Binder mutations against an acyl-homoserine-lactone synthase

The site on this acyl-homoserine-lactone synthase from Pseudomonadota mixes aliphatic and aromatic side chains with charged residues and exposed backbone. A binder must cover the nonpolar surface without leaving polar groups buried and unpaired. All structures and outcomes here come from a prediction model and may not reflect real binding.

Target sequence: MNIVTGTADTLPAGLLFDMAHYRYRVFVERLGWQLQHHGRLELDQFDRRDTLYVIARQRGGELRGVARLLPTDQPYLLATAFAQLLPGRPLPRSPEIWELSRFAAVDLDASGREGTRFGASEVALALLRGAMQLAAQRGARALVTASPIGIERLLRIAGIAASRMAPPVAIGGHRMFACRIELSSTRPAPASASGGDGGTLAPLSRAVPVRPRSPRRRSCSPISV

Starting 63-residue minibinder, the initial lead: MSSDDERKEFFSLLEKLLSGKSNDKSLFDEFMKKFDNEDITFSDEAVDKLYAFLFFLFPPPFI

Mutations always refer to the binder, and each variant is built on and compared with the current lead.

In Glu15Asp/Glu38Phe, Glu15 has no steady target contact, while Glu38 lies against target Ile149, near Glu152, and forms a salt bridge with Arg164. The variant scores below the lead and has no reliable binding pose. Losing the salt bridge may contribute, but the two mutations cannot be separated.

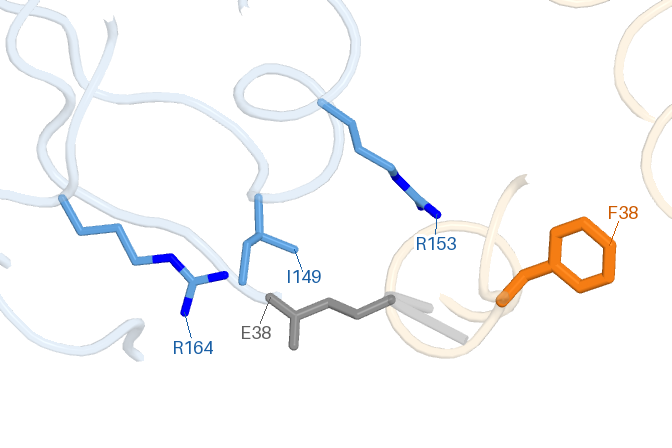
Glu38Phe, overlaid on the earlier pose near target Ile149, Arg153 and Arg164, with the old side chain gray, the new one orange and target residues blue. Each close-up shows one of several predicted models, with close polar atoms joined by dashes; the text counts only contacts that most of the models share.

Pro61Phe replaces a loop proline resting on target Trp33. Predicted affinity decreases, and the model cannot place the binder with confidence. A large aromatic ring may be hard to accommodate here.

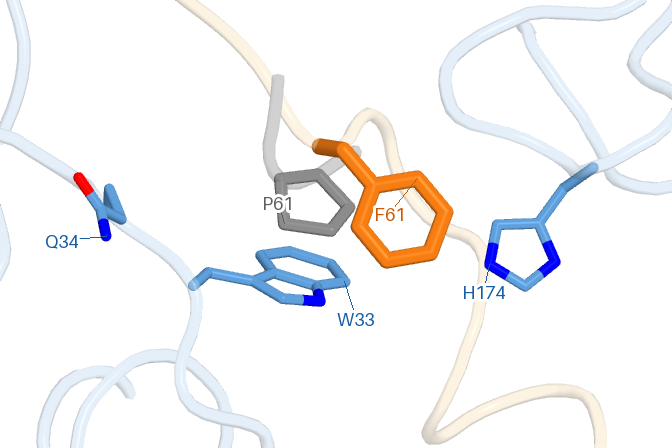
Pro61Phe with target Trp33, Gln34 and His174.

Asn37Met changes a loop residue whose backbone hydrogen-bonds to target Arg153. This variant scores below the lead, with an uncertain pose. Methionine has the same backbone groups, so asparagine may matter by shaping the loop that presents them.

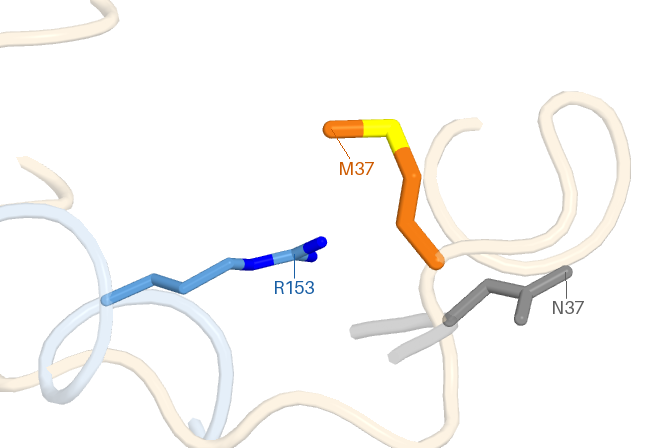
Asn37Met, overlaid on the earlier pose beside target Arg153.

Ile63Met alters the last residue, which only grazes target Gln34. Predicted affinity is essentially unchanged, and the mutation is not kept. Met63 reaches target Ile171, but binder Phe53 loses contact with Val106, and the two effects may cancel.

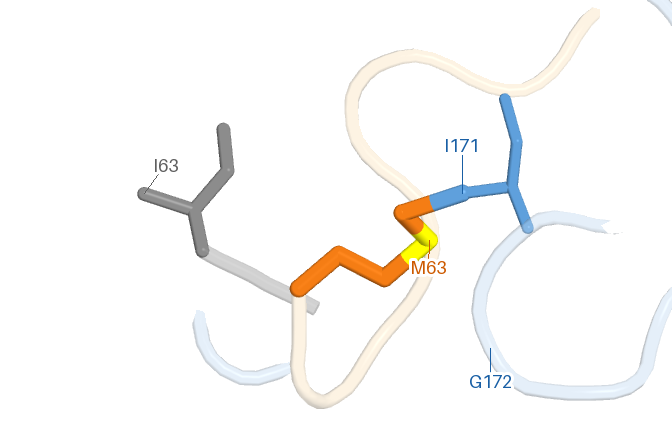
Ile63Met with target Ile171 and Gly172.

Asp36Asn/Ile63Gln changes the same terminal residue along with Asp36, which touches target Ile149 and hydrogen-bonds to the Gly150 backbone. The pair scores above the lead and replaces it. Asn36 bonds to the backbones of target Ile149, Gly150 and Arg175, while Gln63 finds no steady partner. An amide can both donate and accept hydrogen bonds, which plausibly suits exposed backbone, although neither mutation is tested alone.

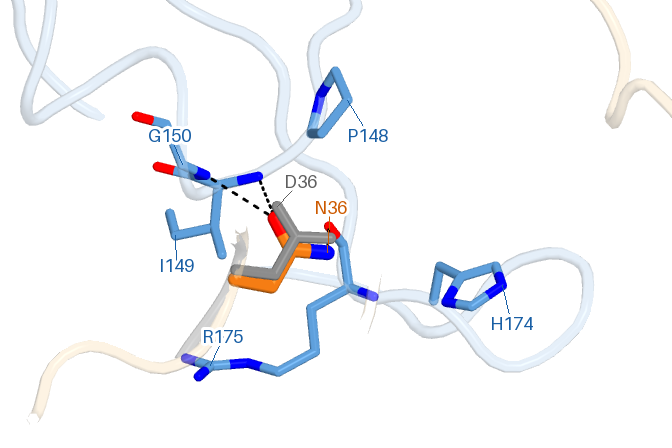
Asp36Asn with target Ile149, Gly150 and Arg175.

Leu57Glu substitutes a loop leucine that contacts target Pro148. Predicted affinity increases, and this becomes the current lead. Glu57 lies against target Leu77 and Ser101 and engages Arg102 through a salt bridge and a hydrogen bond to its backbone. The gain probably comes from giving these polar groups a partner that leucine cannot supply.

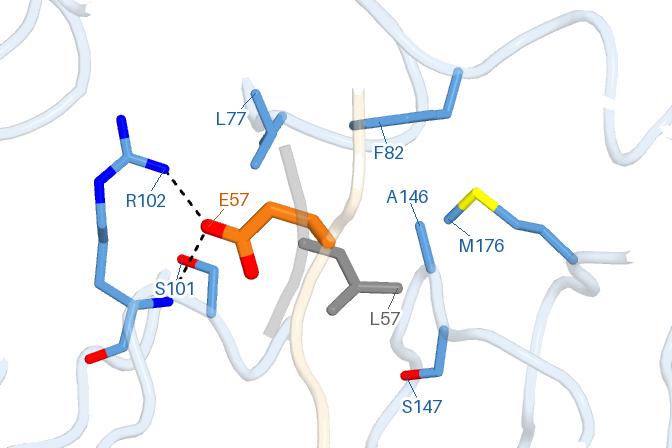
Leu57Glu with target Leu77, Ser101 and Arg102.

In Glu38Gln/Gln63Asn, the lead's Glu38 sits near the like charge of target Glu152, and Gln63 at most brushes Gln34. The variant scores far below the lead and yields no dependable pose. Removing an apparent repulsion does not help in this combination, and the contacts do not explain why.

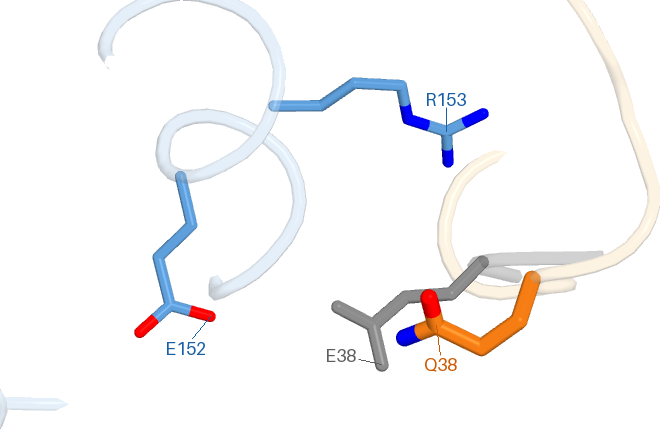
Glu38Gln, overlaid on the earlier pose near target Glu152 and Arg153.

Glu38His changes only the glutamate near target Glu152. Predicted affinity decreases sharply, again without a reliable pose. All three replacements of Glu38 so far remove its charge, which may be useful near target arginines, though only this variant isolates the position.

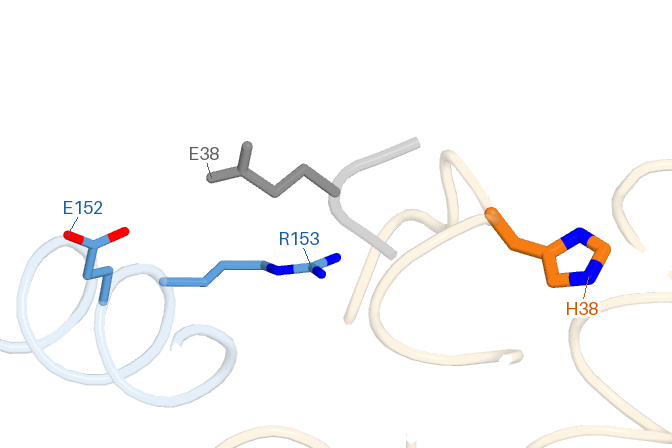
Glu38His, overlaid on the earlier pose near target Glu152 and Arg153.

Gly20Gln/Leu50Trp replaces a loop glycine that skims target Arg30 and a helical leucine seated on Leu154. The result scores far below the lead, with no convincing placement. Tryptophan may crowd the helix contact, or the loop may need glycine's flexibility.

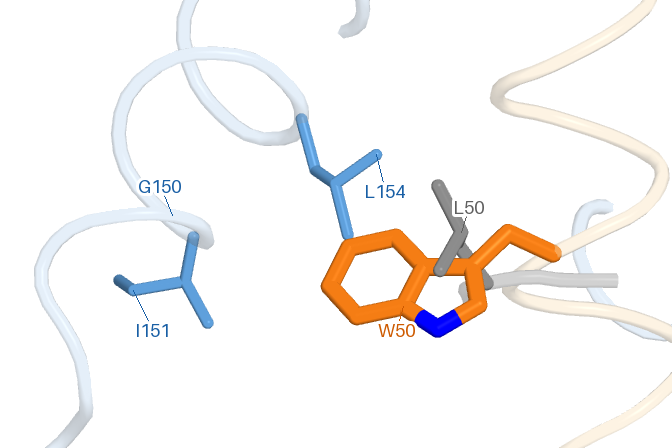
Leu50Trp, overlaid on the earlier pose near target Gly150, Ile151 and Leu154.

Leu17Trp enlarges a first-helix residue that meets target Leu31. A large decrease in predicted affinity follows. Trp17 touches both Arg30 and Leu31, and binder Tyr51 gains contact with target Ala158, but binder Asp48 loses its hydrogen bond to the Ser121 backbone. The bulky ring may disturb the fit elsewhere despite adding contact locally.

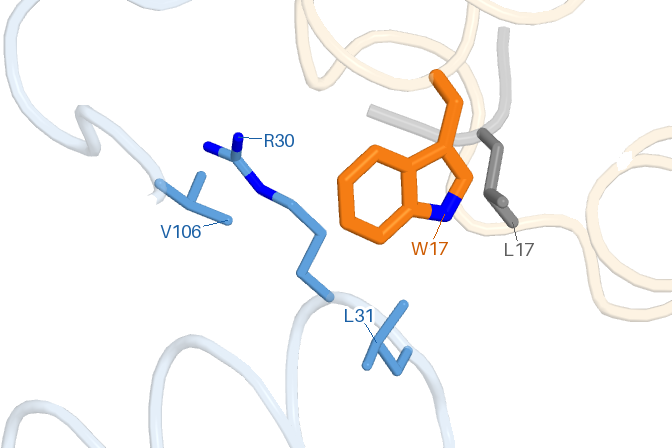
Leu17Trp with target Arg30, Leu31 and Val106.

In Val47Ile/Phe55Ile, Val47 touches target Ile157, and Phe55 sits among Leu100, Phe103, Leu128, Ile151, Leu155 and Ile181. The variant scores above the lead and is carried forward. Ile47 reaches Leu154 as well as Ile157, Ile55 retains only Phe103, and binder Phe56 gains contact with target Ile151. Better helix packing or a less crowded pocket could be responsible, and neither mutation can be credited alone.

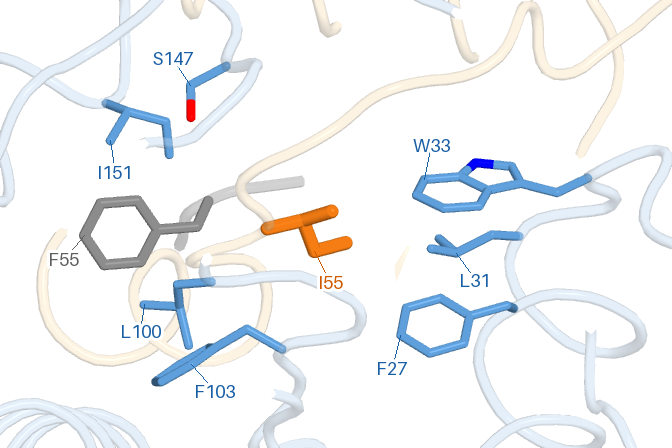
Phe55Ile with target Leu100, Phe103, Ser147 and Ile151.

Asn23Arg replaces a loop residue that hydrogen-bonds to the backbone of target Arg30. Predicted affinity decreases steeply, and the pose becomes uncertain. Arginine is probably too long to reproduce that bond, and it brings positive charge toward Arg30.

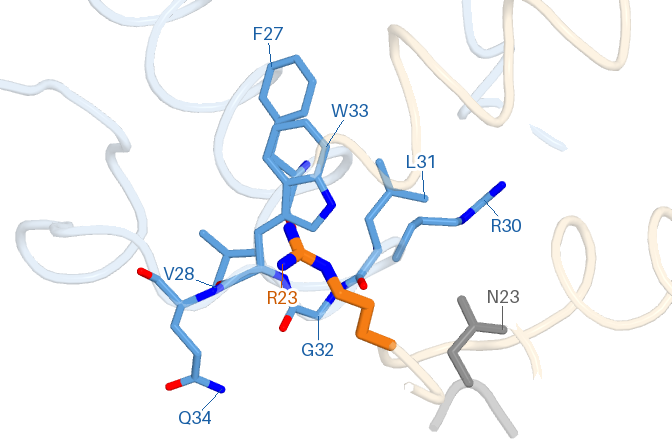
Asn23Arg, overlaid on the earlier pose near target Arg30, Leu31 and Trp33.

Asp48Glu/Pro60Glu changes an aspartate hydrogen-bonded to the side chain and backbone of target Ser121, and a proline without steady contacts. With no reliable pose, the pair scores far below the lead. The extra methylene at position 48 may misalign those bonds, or losing Pro60 may loosen the loop.

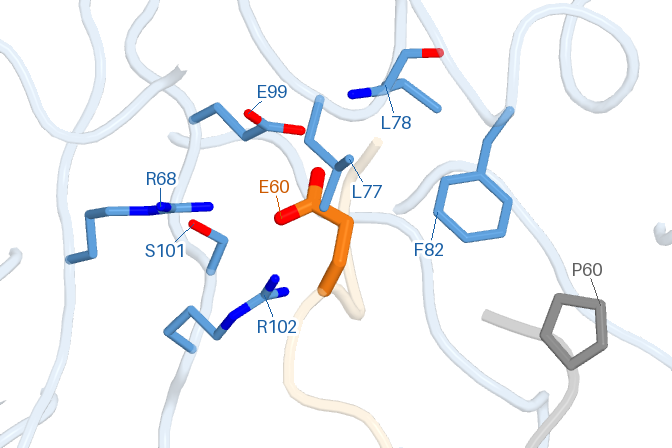
Pro60Glu, overlaid on the earlier pose near target Leu77, Phe82 and Arg102.

Pro61Glu returns to the proline on target Trp33. Predicted affinity increases, making this the current lead. Glu61 has no steady target contact, but binder Ala52 now meets target Ala105, Phe58 reaches Ile171, and the Ile55 backbone bonds to Ser147, while Phe56 leaves Ile151. The benefit appears indirect: a flexible, solvent-compatible residue may let the loop settle in a way that neither proline nor phenylalanine allows.

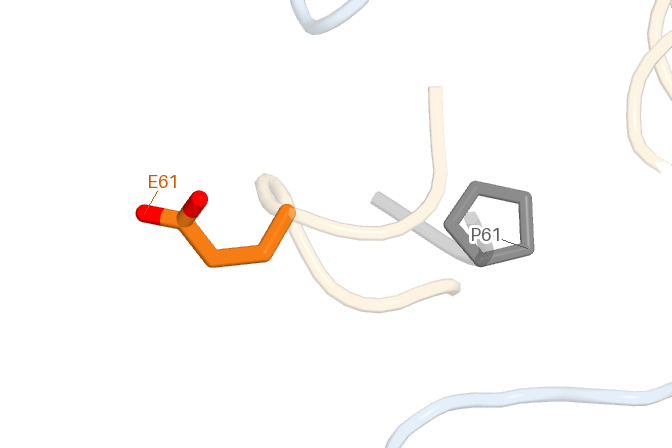
Pro61Glu, with the old binder overlaid on the new pose and no target residue close enough to draw.

In Ser19Asn/Phe35Leu, Ser19 grazes target Arg30, while Phe35 covers Pro148, Gly150, Ile151 and Leu154. The variant scores far below the lead. Asn19 remains peripheral, and Leu35 gives up Pro148 and Ile151, although its backbone bonds to Arg153. The pose shifts, pairing binder Glu38 with target Arg156 but separating binder Leu17 from Leu31 and Met32 from His174. Leucine may be too small for this patch, though its effect is not isolated.

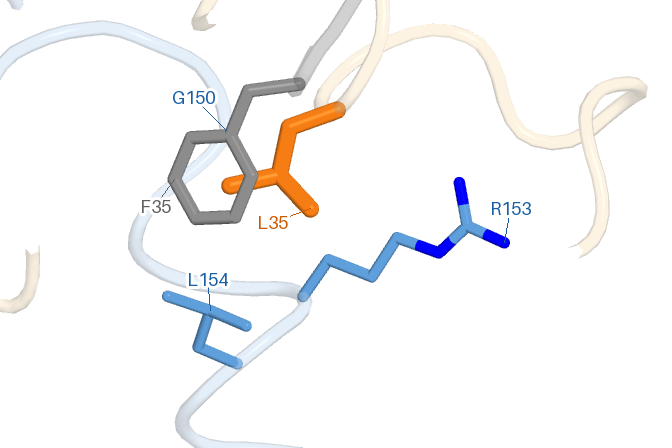
Phe35Leu, with the old binder overlaid on the new pose near target Gly150, Arg153 and Leu154.

Leu17Ile/Lys25Arg alters the leucine on target Leu31 and a lysine with no steady contact. Predicted affinity decreases greatly. Ile17 hardly reaches Leu31, Arg25 finds no partner, and binder Tyr51 and Ala52 lose target Ala158 and Ala105, respectively. Together with the tryptophan result, this suggests that position 17 needs leucine's shape, although Arg25 may contribute.

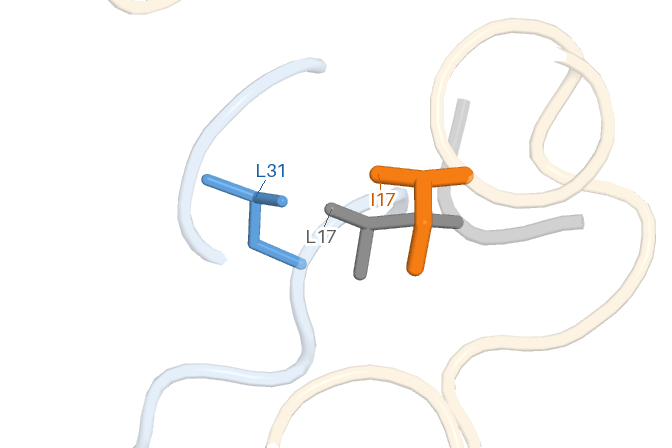
Leu17Ile with target Leu31.

The best design carries Asp36Asn/Val47Ile/Phe55Ile/Leu57Glu/Pro61Glu/Ile63Gln. It scores far above the starting binder, and its interface is predicted with confidence.

Final sequence: MSSDDERKEFFSLLEKLLSGKSNDKSLFDEFMKKFNNEDITFSDEAIDKLYAFLIFEFPPEFQ

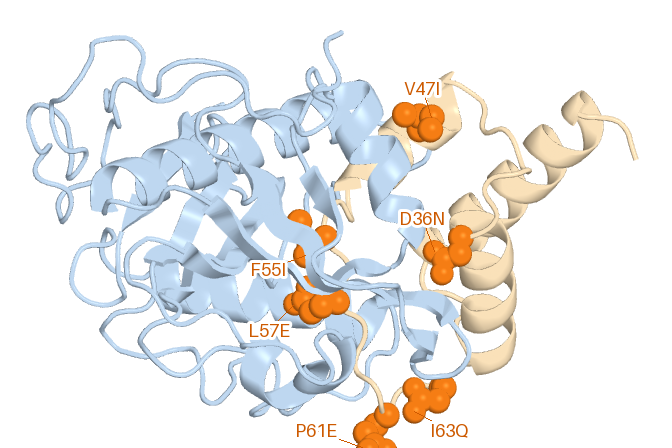
The final complex, with the target pale blue, the binder pale orange and side chains that differ from the start as orange spheres.

Overall, the predictions favor closely fitted nonpolar packing. Binder Phe35, Ile47, Leu50 and Tyr51 surround target Leu154, Leu54 and Ile55 meet Phe103, Phe56 and Phe58 lie against Trp33, and Leu17 rests on Leu31. Among polar residues, the clearest preference is for binder Glu57 opposite target Arg102. The predictions also favor short hydrogen-bonding side chains at binder positions 23, 36, 37 and 48, and glutamate at 38 and 61, although the evidence for 36 and 48 comes from paired mutations. They argue against bulky aromatics at 17 and 61, long replacements for Asn23 or Asn37, and loss of the charge at 38. Less certainly, they also disfavor enlarging Leu50 or shrinking Phe35.